# Substitutions in a nanobody against a Pisolithus ricin B lectin domain

## The target surface

The nanobody covered a loop-rich surface on a ricin B lectin domain-containing protein from Pisolithus. One loop offered mostly polar groups for hydrogen bonding, others presented tyrosine, leucine and valine side chains for hydrophobic packing, and neighbouring strands carried charged residues.

Target sequence: MAITPGKYRIATALNRERSIGVDPRTNDAHKRVIVVPEDFPIQASLWRVDSTEADGVYLLSVLGADAVDTDAKVFANYGVDSQKWRIGTNSHPDGYFIRRVDNNLTWFLPETTDFTQVELKEHQIGIGKNFLFHFEPLVGDE

Starting nanobody: QVQLQESGGGLVQAGGSLRLSCAASGNISSLDSIGWYRQAPGKEREFVAAIILGVTPVYADSVKGRFTISRDNAKNTVYLQMNSLKPEDTAVYYCASKDHDYWGQGTQVTVSS

All structures and binding effects described here were computed, and experiments would be needed to confirm them. Numbering runs sequentially along each chain, without an antibody scheme.

In the starting model, binder Phe47, Ala50, Ile52 and Val58 gathered around target Tyr78, while binder Tyr37, Arg45 and His100 met target Val80. CDR2 followed the target's polar loop, with binder Thr56 and Tyr59 making backbone hydrogen bonds to its Pro24 and Asn27, respectively. Each design was built on and compared with the best so far, called the reference, which was initially the starting nanobody.

## Design 1: Ser29Ala

Ser29Ala, in CDR1, scored level with the reference and was not kept. The serine had only grazed target Glu142, and alanine made no lasting contact, so the hydroxyl probably contributed little.

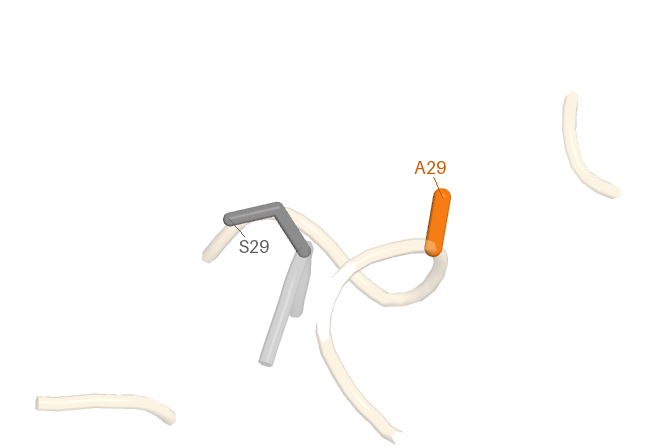
Ser29Ala is shown with the old side chain gray and the new one orange; target residues, otherwise blue, are too distant to appear. Dashes in these pictures mark polar contacts in a single prediction; only those that persist from model to model count as bonds in the text.

## Design 2: Ala50Ile

With Ala50Ile in CDR2, the design scored below the reference, and alanine stayed. Both side chains rested against target Tyr78, but binder Val58 exchanged its contact with target Asp28 for one with Ala29. The larger, branched isoleucine may have crowded the tyrosine and shifted the neighbouring loop.

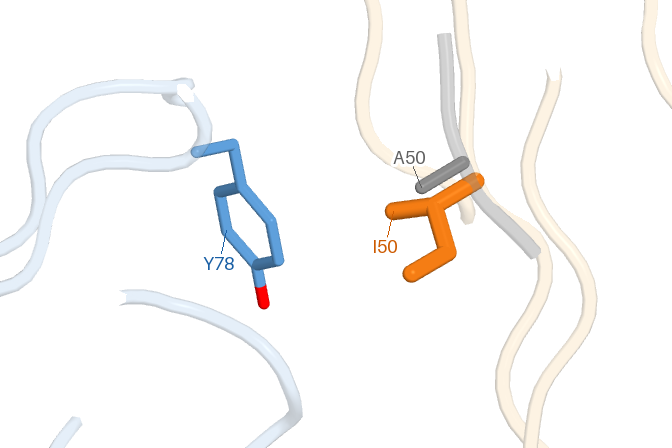
Ala50Ile is shown beside target Tyr78.

## Design 3: Val55Trp and Tyr59His

The CDR2 pair Val55Trp and Tyr59His scored below the reference, and both were dropped. Tryptophan kept valine's contacts with target Pro24 and Leu63 and also reached Pro41 and Gln43. Histidine still hydrogen-bonded to target Asn27, although without tyrosine's backbone-to-backbone pairing.

Elsewhere, binder Thr56 lost a hydrogen bond to the target's Pro24 backbone, and binder Lys64 lost its bond to target Asn27. Disturbance along this loop may have outweighed the added packing, but the effects of the two substitutions could not be separated.

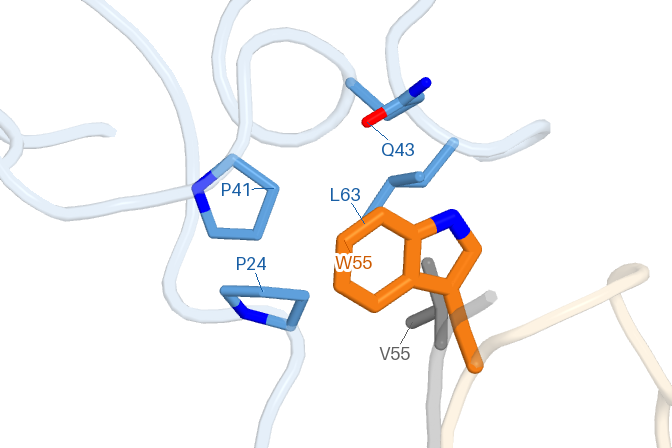
Val55Trp is shown with target Pro24, Pro41, Gln43 and Leu63.

## Design 4: Asp99Ser

Asp99Ser, in CDR3, scored above the reference and was carried forward. Aspartate had lain against target Arg48 in a salt bridge, whereas serine hydrogen-bonded to that arginine through its backbone. Binder Tyr37 also gained a hydrogen bond to the backbone of target Tyr78, and binder Val55 reached target Gln43.

A salt bridge does not guarantee a net benefit, because a carboxylate must shed water and tolerate any other charges nearby. Negative charge may have been poorly suited to this particular spot.

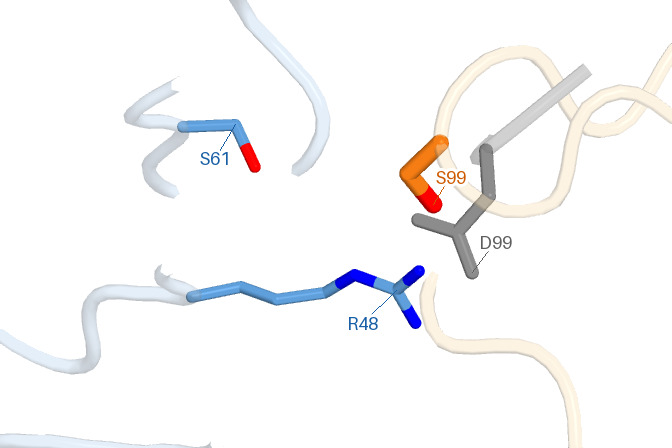
Asp99Ser is shown with target Arg48 and Ser61.

## Design 5: Leu53Phe

The CDR2 substitution Leu53Phe scored about the same as the reference, so leucine remained. Either side chain merely brushed target Gln43, and binder Val55 lost its contact with that glutamine. The aromatic ring apparently found no surface to bury itself against.

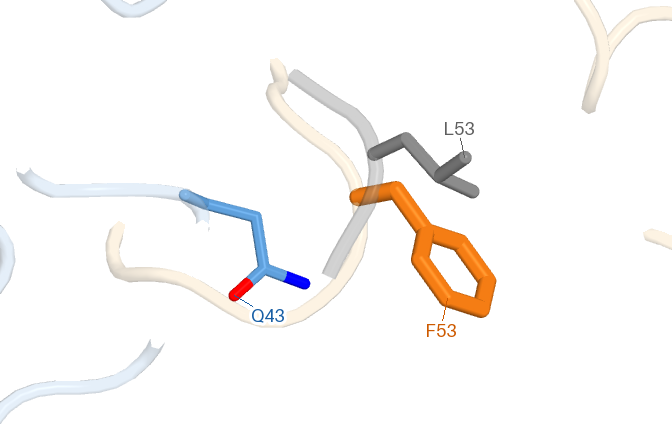
Leu53Phe is shown near target Gln43.

## Design 6: Tyr59Arg

Tyr59Arg, also in CDR2, scored below the reference and was discarded. Tyrosine had packed against target Asn27 and paired with its backbone, while arginine made only glancing contact with Asn27 and Ala29. Binder Lys64 and Val55 stopped packing against target Asn27 and Gln43, respectively, although binder Lys98 gained a hydrogen bond to target Ser82.

As with histidine, the backbone pairing disappeared, suggesting that the tyrosine side chain helped hold its own main chain in position.

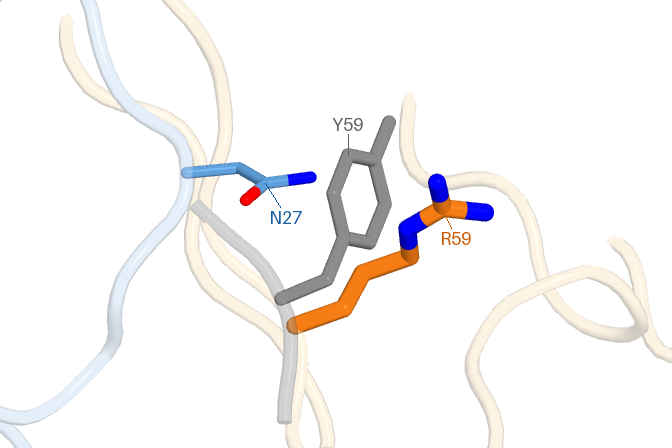
Tyr59Arg is shown beside target Asn27.

## Design 7: Ala50Lys

The design carrying Ala50Lys in CDR2 scored far below the reference and was set aside. Lysine retained alanine's contact with target Tyr78 and added a hydrogen bond to the backbone of target Gly64. However, binder Tyr37 lost its bond to the Tyr78 backbone, and binder Val58 left target Asp28. Fitting a long, charged side chain into a hydrophobic cluster probably cost more than the new bond returned.

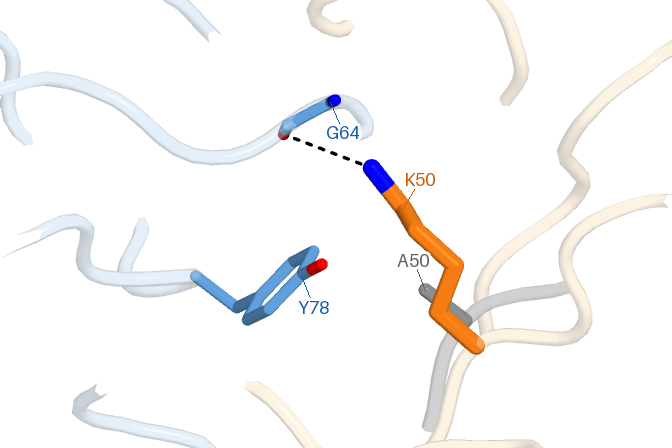
Ala50Lys is shown with target Gly64 and Tyr78.

## Design 8: Val58Ile

Val58Ile, in CDR2, scored far below the reference, and valine was retained. Valine had fitted against target Asn27, Asp28 and Tyr78; isoleucine kept Asn27 and Tyr78 but touched Ala29 in place of Asp28. Binder Lys64 lost its hydrogen bond to target Asn27, and binder Val55 its contact with target Gln43.

Isoleucine is only one methylene larger than valine. So large a penalty suggested very little spare room between the target's polar loop and its tyrosine.

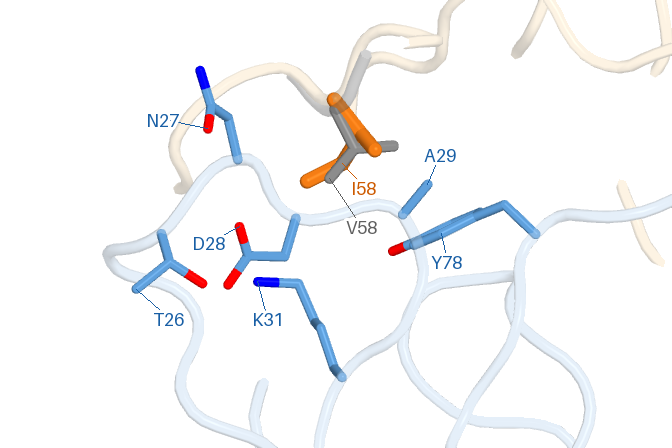
Val58Ile is shown with target Thr26, Asn27, Asp28, Ala29, Lys31 and Tyr78.

## Design 9: Lys98His

In CDR3, Lys98His scored below the reference and was not adopted. In the reference, lysine formed a salt bridge with target Asp66, hydrogen-bonded to the Gly79 backbone and lay against Val80. Histidine instead bonded to target Ser61 and the backbone of Gly64, against which it also packed. Binder Tyr37 lost its bond to target Tyr78. Shorter and usually neutral, histidine was probably unable to replace lysine's reach and charge.

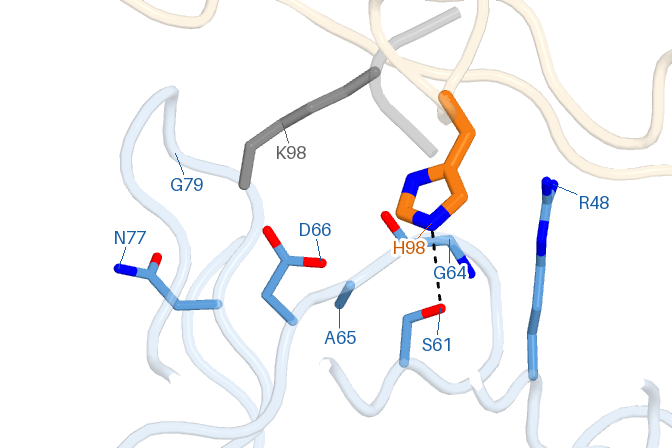
Lys98His is shown among target residues including Ser61, Gly64, Asp66 and Gly79.

## Design 10: Asp32Thr

Asp32Thr, in CDR1, scored on a par with the reference, which stayed unchanged. Aspartate had formed a salt bridge with target Lys7, while threonine found no steady partner, and binder Val55 again left target Gln43. The bridge seemed dispensable, as ion pairs often are when water competes for both charges.

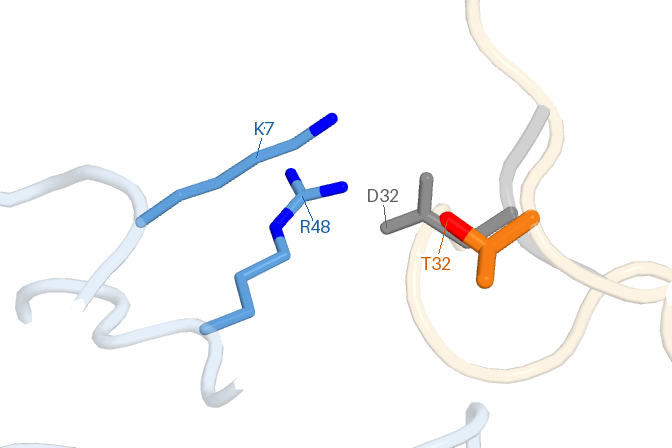
Asp32Thr is shown with target Lys7 and Arg48.

## Design 11: Ser33Asn and Ala50Tyr

Together, Ser33Asn in CDR1 and Ala50Tyr in CDR2 scored far below the reference, and neither was kept. Asparagine lost serine's faint contact with target Gly64. The new tyrosine touched that glycine as well as alanine's partner, target Tyr78. Crowding at binder position 50 would agree with the isoleucine and lysine results, although the asparagine might also have contributed.

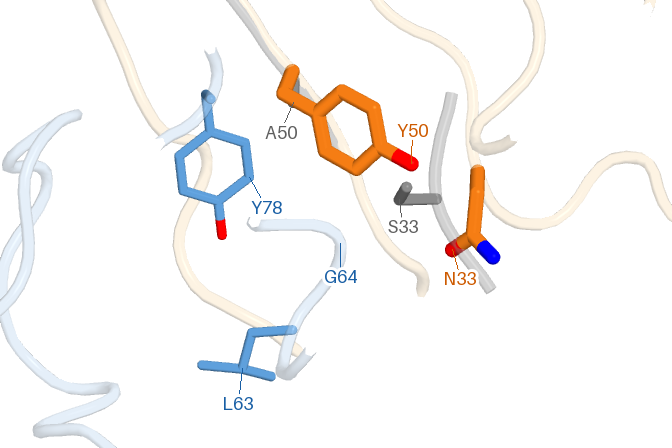
Ala50Tyr and Ser33Asn are shown with target Leu63, Gly64 and Tyr78.

## Design 12: Val58Leu and His100Asp

Val58Leu in CDR2, combined with His100Asp in CDR3, scored far below the reference, and the pair was dropped. In the reference, valine contacted target Asn27, Asp28 and Tyr78, while histidine packed against and hydrogen-bonded to target Arg48. The new complex could not be modelled reliably, so no new contacts were available to explain the result. The earlier sensitivity of binder position 58 made leucine a plausible cause.

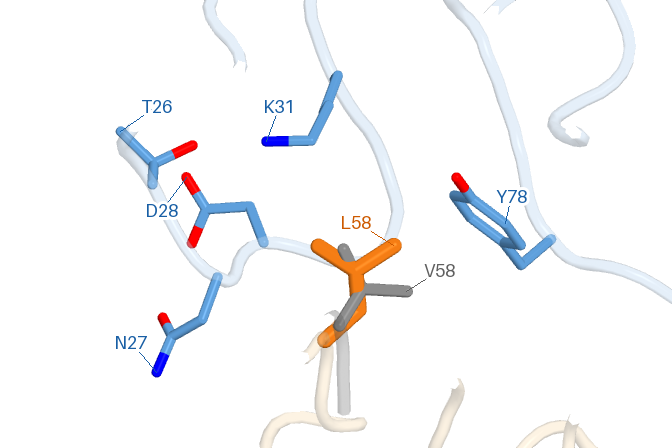
Val58Leu is shown with target Thr26, Asn27, Asp28, Lys31 and Tyr78.

## Design 13: Ser33Ala and His100Asp

Ser33Ala in CDR1, combined with His100Asp in CDR3, scored above the reference, and both were carried forward. Serine had skimmed target Gly64, and alanine lightly touched both Leu63 and Gly64. Aspartate replaced histidine's hydrogen bond and packing with a salt bridge to target Arg48. Binder Thr56 gained contact with target Thr26, while binder Val55 lost target Gln43.

Charge pairing offered a reasonable explanation, but the alanine's share was not isolated. Since His100Asp was tolerated here, Val58Leu became the likelier source of the previous design's fall.

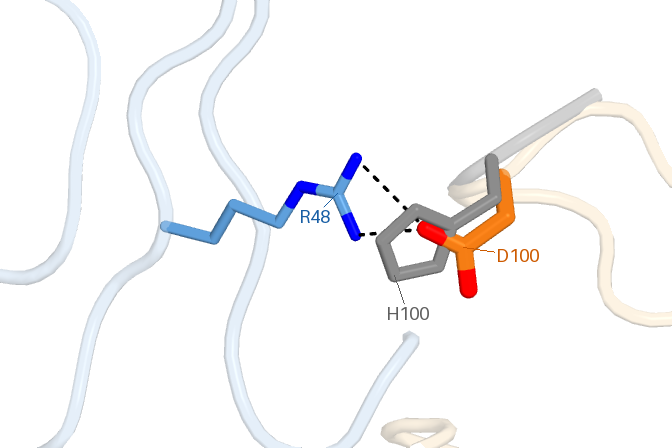
His100Asp is shown beside target Arg48.

## Design 14: Lys98Arg

With Lys98Arg in CDR3, the design scored below the reference, so lysine stayed. Arginine preserved the salt bridge with target Asp66 and the bond to the Gly79 backbone, but it hydrogen-bonded to the backbone of target Val80 where lysine had packed against that residue. Positive charge alone appeared insufficient, and lysine's slimmer end may have fitted better than a broad guanidinium group.

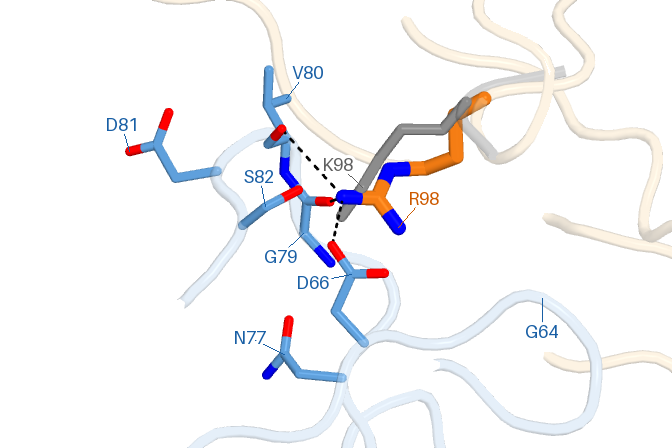
Lys98Arg is shown among target residues including Asp66, Gly79 and Val80.

## Design 15: Ser99Lys

Ser99Lys, in CDR3, scored above the reference and was kept. Lysine maintained serine's backbone hydrogen bond to target Arg48, added salt bridges with target Asp50 and Asp66, and lay along Ser61, Gly64 and Asp66. The progression from aspartate through serine to lysine suggested that this side chain faced an effectively acidic patch, despite the arginine beside it.

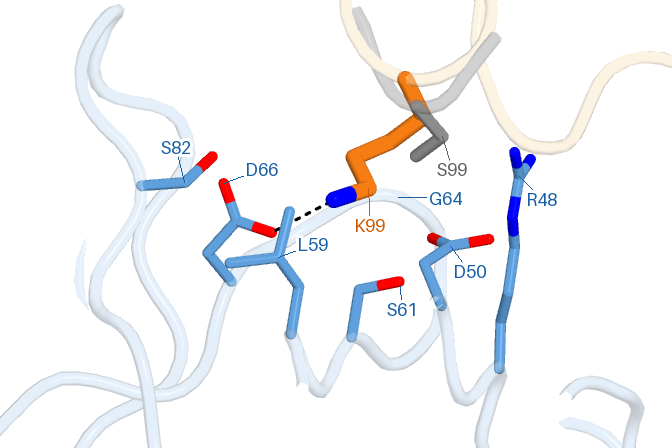
Ser99Lys is shown among target residues including Arg48, Asp50, Ser61, Gly64 and Asp66.

## The resulting nanobody

Design 15 was the best overall. It carried Ser33Ala, Asp99Lys (by way of serine) and His100Asp, scored far above the starting nanobody, and had a confidently predicted interface.

Final sequence: QVQLQESGGGLVQAGGSLRLSCAASGNISSLDAIGWYRQAPGKEREFVAAIILGVTPVYADSVKGRFTISRDNAKNTVYLQMNSLKPEDTAVYYCASKKDDYWGQGTQVTVSS

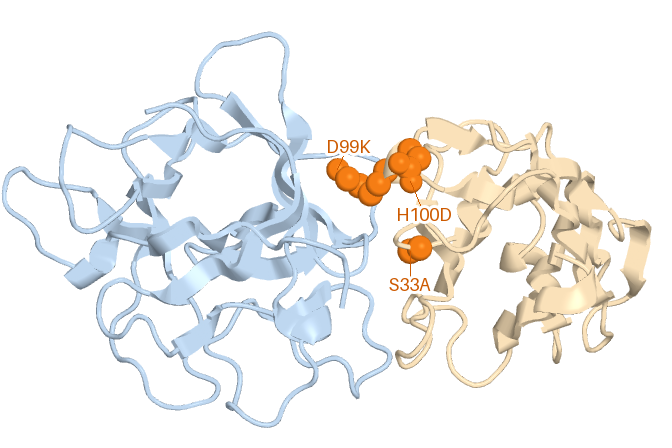
The whole complex is shown with the target pale blue, the binder pale orange, and the side chains from Ser33Ala, Asp99Lys and His100Asp as orange spheres.

## What this target wants from a binder

The predictions favored a close hydrophobic fit around target Tyr78, supplied by binder Phe47, Ala50, Ile52 and Val58, with binder Tyr37 and Arg45 covering target Val80. Position 50 did best with a small alanine and position 58 with a compact valine. Along the target's polar loop, the favored models preserved hydrogen bonds from binder Thr56 to target Pro24, and from binder Tyr59 and Lys64 to target Asn27.

In CDR3, the predictions favored precisely placed charges: lysines at 98 and 99 facing the target's Asp66 and Asp50 patch, and aspartate at 100, adopted together with alanine at 33, facing target Arg48. The substitutions tried at binder positions 29, 32 and 53 made little difference.

For predicted binding, the binder changes to avoid were added bulk at 50 or 58, replacement of Tyr59 or Lys98, and negative charge at 99. Even conservative exchanges, such as valine to isoleucine at 58 or lysine to arginine at 98, were disfavored.